Sequence changes in a minibinder against a Pseudorhizobium aldehyde-activating protein

Target, aldehyde-activating protein from Pseudorhizobium: MTEIYEGGCFCGRIRYRQHGRPMFVHCCHCRDCQRQSGSAFAVNALIEADRVEIVEGEPVMITLPTDSGYPHDVYRCPQCQSALWSDYGRRGWLRFMRVTTLDRADEFAPDIHIFTRSRLPWVRLPESAIAVEEYYSPAKLWPQQSLDRREAARLKAGSDR

Starting binder: GKSMKELLEEAIKELKEAIENGSFTPEKVVKSEAMKNLLKLPQEFEDELPPDVVDFIIQFKSNISESGIEQLIEEMEEFLKKL

Predicted structure:
Amino acid sequence: MTEIYEGGCFCGRIRYRQHGRPMFVHCCHCRDCQRQSGSAFAVNALIEADRVEIVEGEPVMITLPTDSGYPHDVYRCPQCQSALWSDYGRRGWLRFMRVTTLDRADEFAPDIHIFTRSRLPWVRLPESAIAVEEYYSPAKLWPQQSLDRREAARLKAGSDR
Amino acid sequence: GKSMKELLEEAIKELKEAIENGSFTPEKVVKSEAMKNLLKLPQEFEDELPPDVVDFIIQFKSNISESGIEQLIEEMEEFLKKL
């Protein structure tokens, strides 16, 4: 049975259900994440889009640019502006759920810290943390089950197009 | 038009030459035709590129650096070896 994790925005107008565990959890220290969140980093749970359902309210979407030229779509509560998830590159099948909007956020610690070359110097990482200055290869770090999930979701999205 | 493999090989060659010559700056790399073509590959070849390659290019989102370009080259070279 797949466990259901509930979450939502600060004001309670948007509620969602996440069906199961994410494939991987990122803590991103890039300057874009810092500025967009107003925090030292953003923590994202990478999960298939069809495993997340909106059960209350209607998020709005804004598009932000990235240095690669690919769009960064951020889904927010129209009332309180909490960011709920990102879609990088309009892949459609992959959501970067903001971990801190999950009710049980403490159960979703980062698997990796990325873009640590711009980590704020007063933020300390655990000594055991996996950390990279830029990005990494999921094939080298993700559990096989997560890689299988990614491939299945990617192939399903390709056949539906 | 050029194939995905040809575009990758050309971009890698240009980027390596820029790094080896010591004239490399992030600003010049962002404006180079090689980088522009490399960054557009997922738009044209998403179904042919491995998911890791697509993900890496999309996530190349913030403050291009020499070390980041070197990492990108390494990922592309590993992919080319599998073709």

All structures and binding outcomes here are computed predictions, not measurements.

Mutant 1. The starting binder, which is the first template, receives D47E, P51K, F56M and N63D. D47 pairs with target R161, P51 rests on target R150 and R154, F56 on target Y135, and the N63 backbone hydrogen-bonds to target R117. There is reason to expect that these changes make binding much weaker. No reliable pose emerges, so the cause is unclear, though lysine beside two arginines may be repelled.

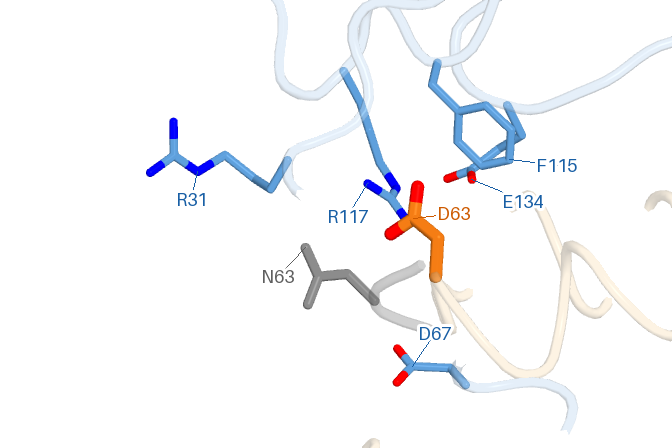
N63D overlaid on the template's pose near target D67, F115 and R117, with the old side chain gray, the new one orange and target residues blue. The close-ups each come from a single predicted structure, whose polar contacts are dashed; the discussion ignores those that don't recur across predictions.

Mutant 2. The changes are K40R and D55N. K40 grazes target Y70, while D55, in helix 4, forms a salt bridge with target R91 and hydrogen-bonds to target Y135. Predicted binding trails the template's by far. The pose is uncertain, but losing the charge that pairs with R91 is a plausible cause.

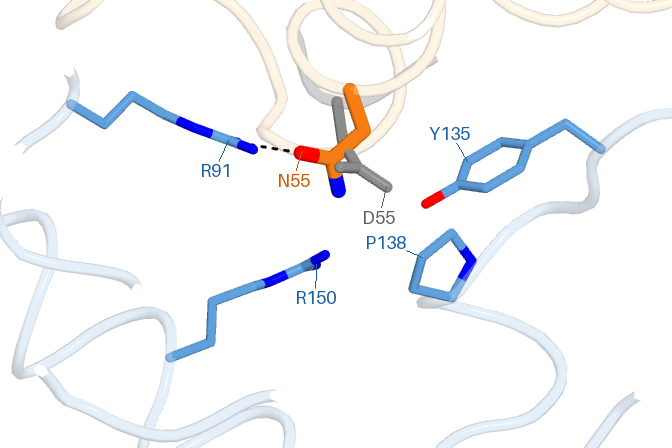
D55N with target R91, Y135, P138 and R150.

Mutant 3. K61M replaces a helix 4 lysine lying against target Y88 and F115. In the modelled complex, the mutant binds about as favorably as the template. M61 instead meets target S68 and Y70, while binder L39 and Q43 lose contacts with Y70, so gains and losses may cancel. The change is not kept.

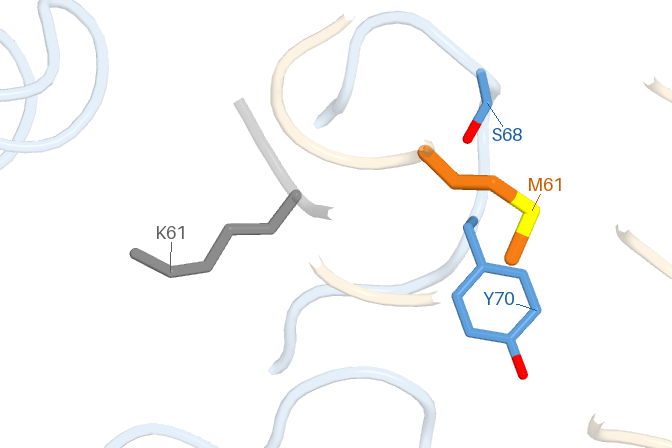
K61M with target S68 and Y70, the old binder overlaid on the new pose.

Mutant 4. F60V and E78Y alter a backbone hydrogen-bond partner of target S68 and a salt-bridge partner of target K140, respectively. The pair is expected to weaken binding. V60 only brushes target D67 and S68, and Y78 finds no lasting partner, so either loss could be responsible.

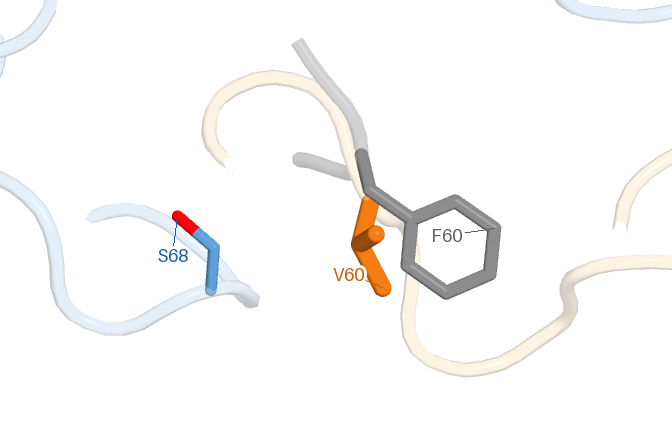
F60V with target S68.

Mutant 5. D52Q is combined with E78K. D52, in helix 4, hydrogen-bonds to target S137 and the A139 backbone and pairs with target R150; E78 pairs with target K140. Modelled binding falls short of the template's. No dependable pose is found, but both changes remove an acid facing a positive charge, which probably costs attraction.

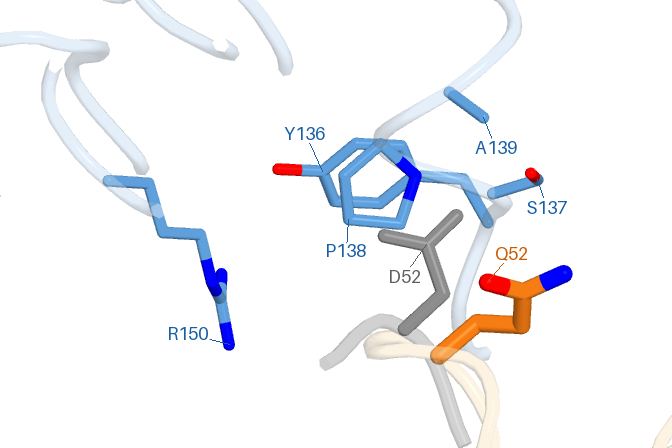
D52Q with target Y136, S137, P138, A139 and R150.

Mutant 6. Q59M changes a helix 4 glutamine that leans on target Y135. The mutant is predicted to bind about as well as the template. M59 also reaches target Y88, but this extra nonpolar contact apparently adds little, and the template stands.

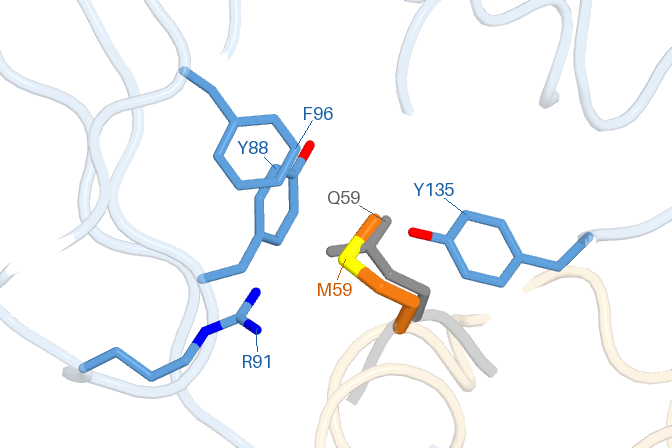
Q59M with target Y88, R91, F96 and Y135.

Mutant 7. D47F replaces the helix 3 aspartate paired with target R161. There is reason to expect that it makes binding much stronger. F47 lies against target A157, G158 and R161, and the binder L49 backbone gains a hydrogen bond to target R154. The small residues of this target helix likely leave a surface that a flat ring covers well, outweighing an exposed salt bridge. This mutant becomes the template.

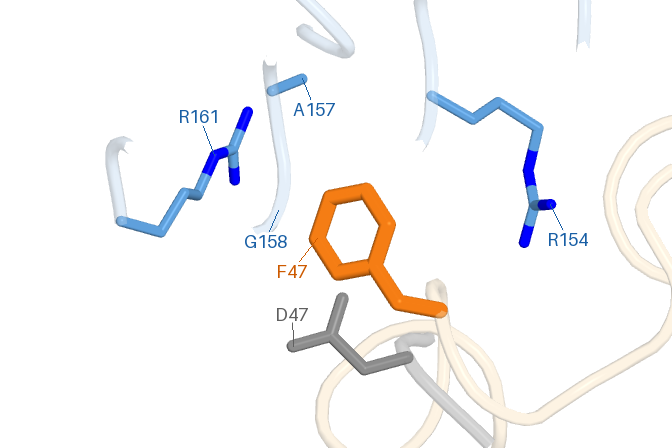
D47F with target R154, A157, G158 and R161.

Mutant 8. Q71R and E75K alter helix 5, where Q71 hydrogen-bonds to the target Y135 backbone and E75 to target S137. Computed binding lags far behind the template's. R71 trades its backbone bond for a salt bridge with target E134, K75 still reaches S137, and binder E74 loses its pairing with target K140. Added positive charge near K140 may be unfavorable.

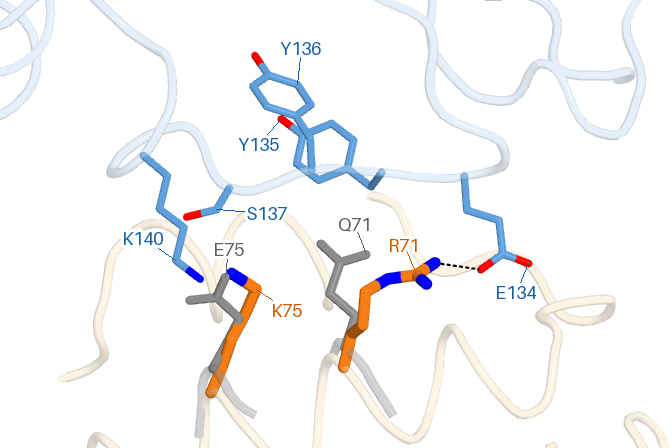
Q71R and E75K with target E134, Y135, Y136, S137 and K140.

Mutant 9. L39V and F47Y are made in helix 3. The L39 backbone hydrogen-bonds to target Y70, and F47 covers target A157, G158 and R161. In simulations, the mutant is predicted to bind less favorably than the template. Both positions keep their contacts and Y47 adds target R154, but binder L49 and Q71 lose hydrogen bonds. The added hydroxyl or the shorter, branched valine may shift the fit.

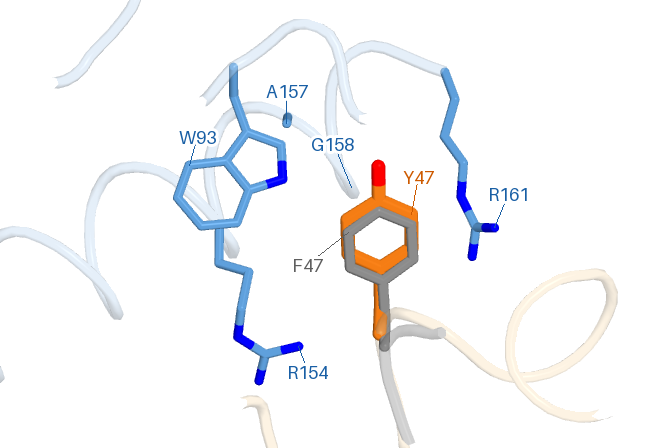
F47Y with target W93, R154, A157, G158 and R161.

Mutant 10. P42L is paired with K61M. P42, in helix 3, touches target Y70, and K61 now touches target C30 and F115. These changes are expected to strengthen binding. L42 and M61 both pack against Y70, joined by binder L39, and the M61 backbone hydrogen-bonds to target S68. A nonpolar cluster around the tyrosine is the likely benefit. K61M alone made little difference on the earlier template, but P42L is not tested separately. Both are carried forward.

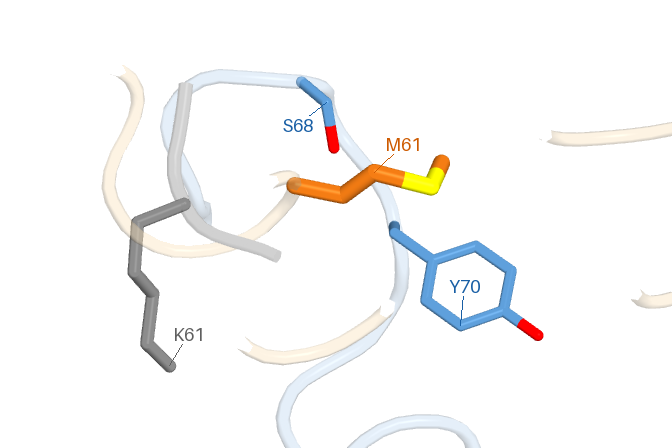
K61M with target S68 and Y70, the old binder superimposed on the new pose.

Mutant 11. The changes are V30I and S62I. V30, in helix 2, touches target S68; S62, in helix 4, touches target T66 and shares a backbone hydrogen bond with target D67. Predicted binding resembles the template's. I62 adds target Y88, but I30 makes only glancing contact, perhaps offsetting the gain. Neither is kept.

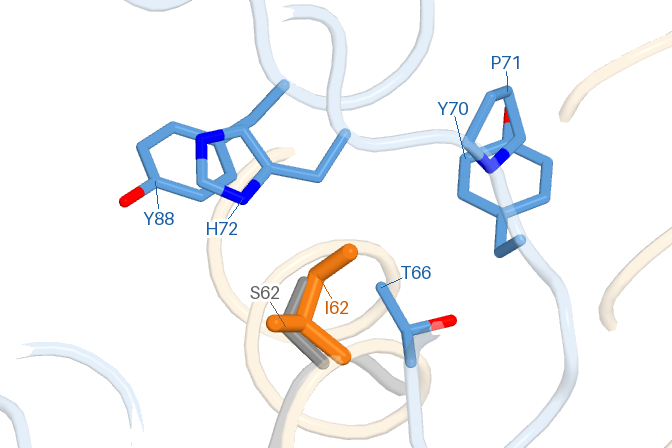
S62I with target T66, Y70, P71, H72 and Y88.

Mutant 12. P26A, Q59F, S62M and I69A are combined. P26 and I69 have no persistent target contact, Q59 lies on target Y135, and S62 meets target T66 and D67. The mutant is computed to bind more favorably than the template. F59 nestles among target Y88, F96, F115 and Y135, while M62 keeps the serine's contacts and adds target Y70 and Y88. The alanines contribute little contact. A ring may fill the aromatic pocket better than M59 did, although no change is isolated. All four enter the template.

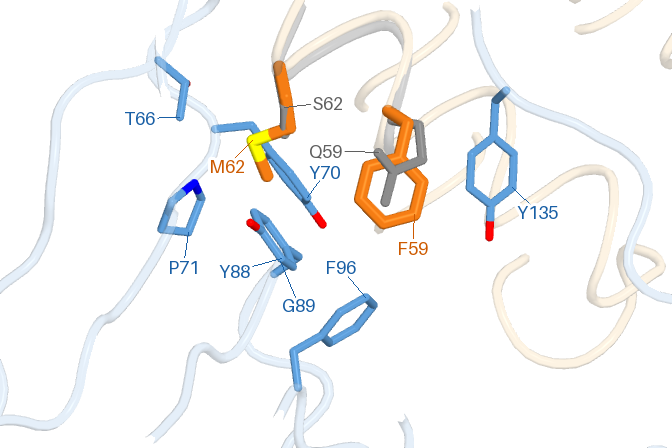
S62M and Q59F with target T66, Y70, P71, Y88, G89, F96 and Y135.

Mutant 13. V30N and L39I alter residues resting on target S68 and Y70, respectively. There is reason to expect that they leave binding neither stronger nor weaker. N30 hydrogen-bonds to the target D67 backbone and I39 stays on Y70, suggesting an even exchange. The template is retained.

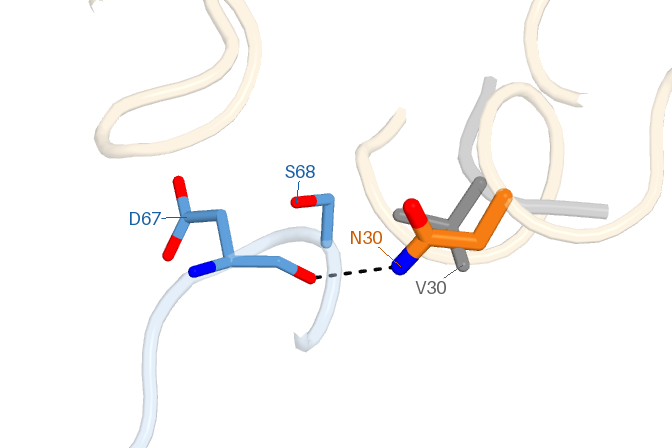
V30N with target D67 and S68.

Mutant 14. E46L and L49I are introduced. The E46 backbone, in helix 3, hydrogen-bonds to target R154, which the loop residue L49 only skims. Modelled binding is close to the template's. L46 packs against target R91 and I49 remains marginal, while binder L39 and L42 leave target Y70. The contacts seem merely redistributed, and neither change is kept.

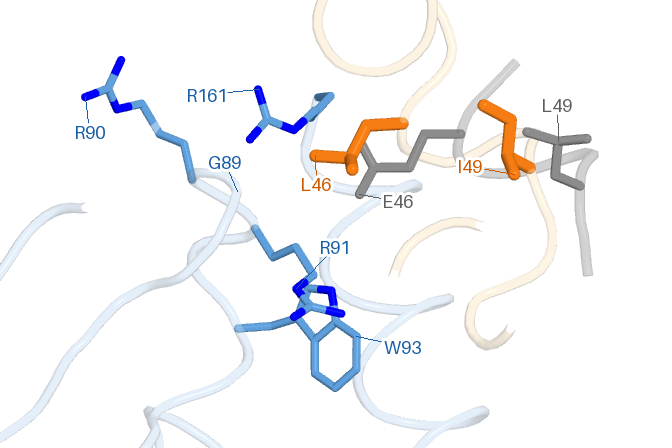
E46L and L49I with target G89, R90, R91, W93 and R161.

Mutant 15. The changes are L39M, E46W, D52Y and I64H. L39 touches target Y70, E46 bonds to target R154, D52 engages target S137, A139 and R150, and I64 holds target D67. In simulations, the mutant is predicted to bind far less favorably than the template. M39 moves to target G69 and P71, W46 reaches target A157 and R161, and H64 hydrogen-bonds to D67. Y52 hardly reaches S137, and the loss of the aspartate's polar network is a likely contributor, consistent with mutant 5.

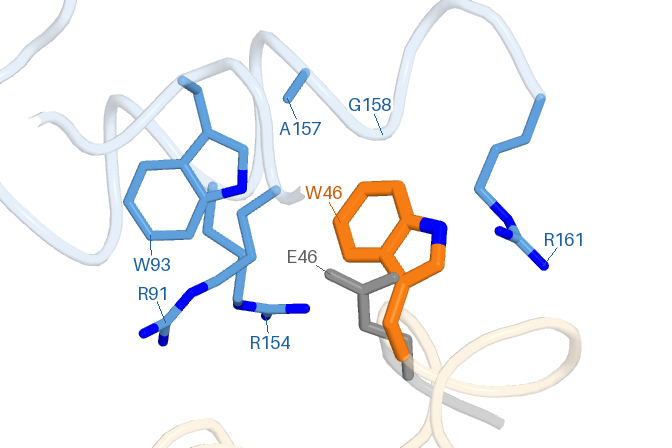
E46W with target R91, W93, R154, A157, G158 and R161.

Mutant 16. P51E accompanies G68S. P51, in helix 4, rests on target R150 and R154, and G68, in helix 5, grazes target E134. The pair is expected to weaken binding. E51 gains salt bridges with target R91 and R154, and S68 of the binder remains peripheral, but binder F59 loses target Y88 and M62 loses its bond to target D67. Since mutant 1 also fares poorly with the opposite charge at 51, proline's shape may matter more than charge.

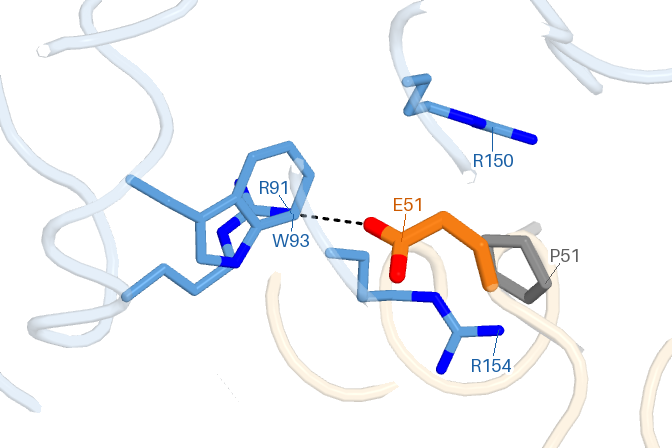
P51E with target R91, W93, R150 and R154.

Mutant 17. I64N changes a loop residue that packs against target D67 and hydrogen-bonds to it through the backbone. Predicted binding trails the template's. N64 holds no stable contact, and binder L39 and L42 lose target Y70. The branched nonpolar side chain probably helps seat the binder on this target loop.

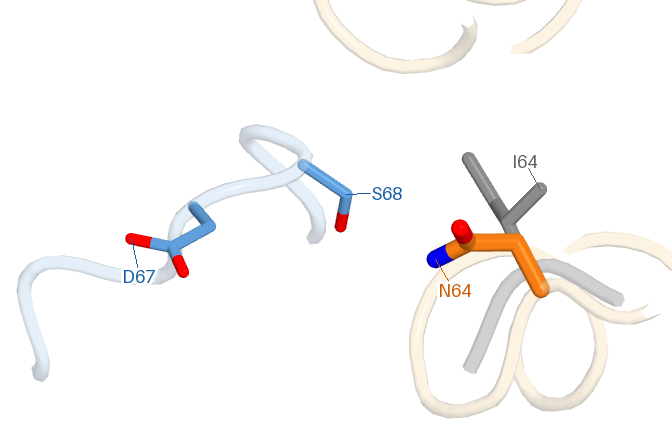
I64N with target D67 and S68.

The best design is mutant 12, carrying P26A, P42L, D47F, Q59F, K61M, S62M and I69A. It is predicted to bind far better than the starting binder, with a confidently modelled interface.

Final binder: GKSMKELLEEAIKELKEAIENGSFTAEKVVKSEAMKNLLKLLQEFEFELPPDVVDFIIFFMMNISESGAEQLIEEMEEFLKKL

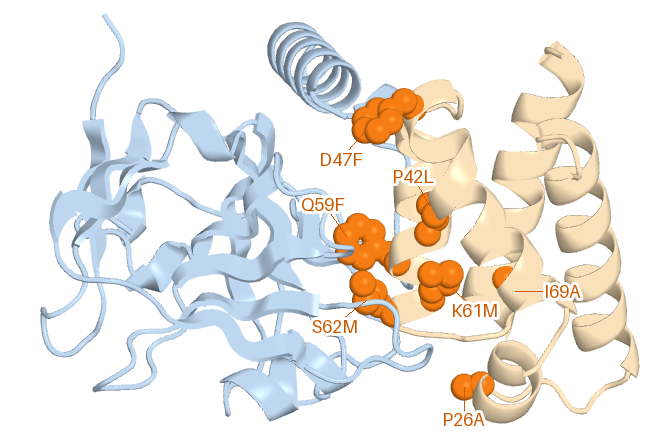
The final complex, with the target pale blue, the binder pale orange and side chains that differ from the start as orange spheres.

Against this target, the predictions favor nonpolar packing around a retained polar core. The clearest gain is phenylalanine at binder position 47, over target A157, G158 and R161. With evidence only from combined changes, they also favor phenylalanine at 59 among target Y88, F96, F115 and Y135, and leucine at 42 with methionines at 61 and 62 around target Y70. They support keeping I64 against target D67, aspartates at 52 and 55 facing target R150 and R91, P51 beside target R150 and R154, and Q71 on the target Y135 backbone. Binder positions 30, 46 and 49 appear tolerant of some substitution.

The predictions argue against asparagine at 64 and, less certainly, against replacing D52 or D55, placing a charge at 51, or adding positive charge to helix 5 near target K140. A new salt bridge is no assurance of better predicted binding when packing or backbone hydrogen bonds are lost elsewhere.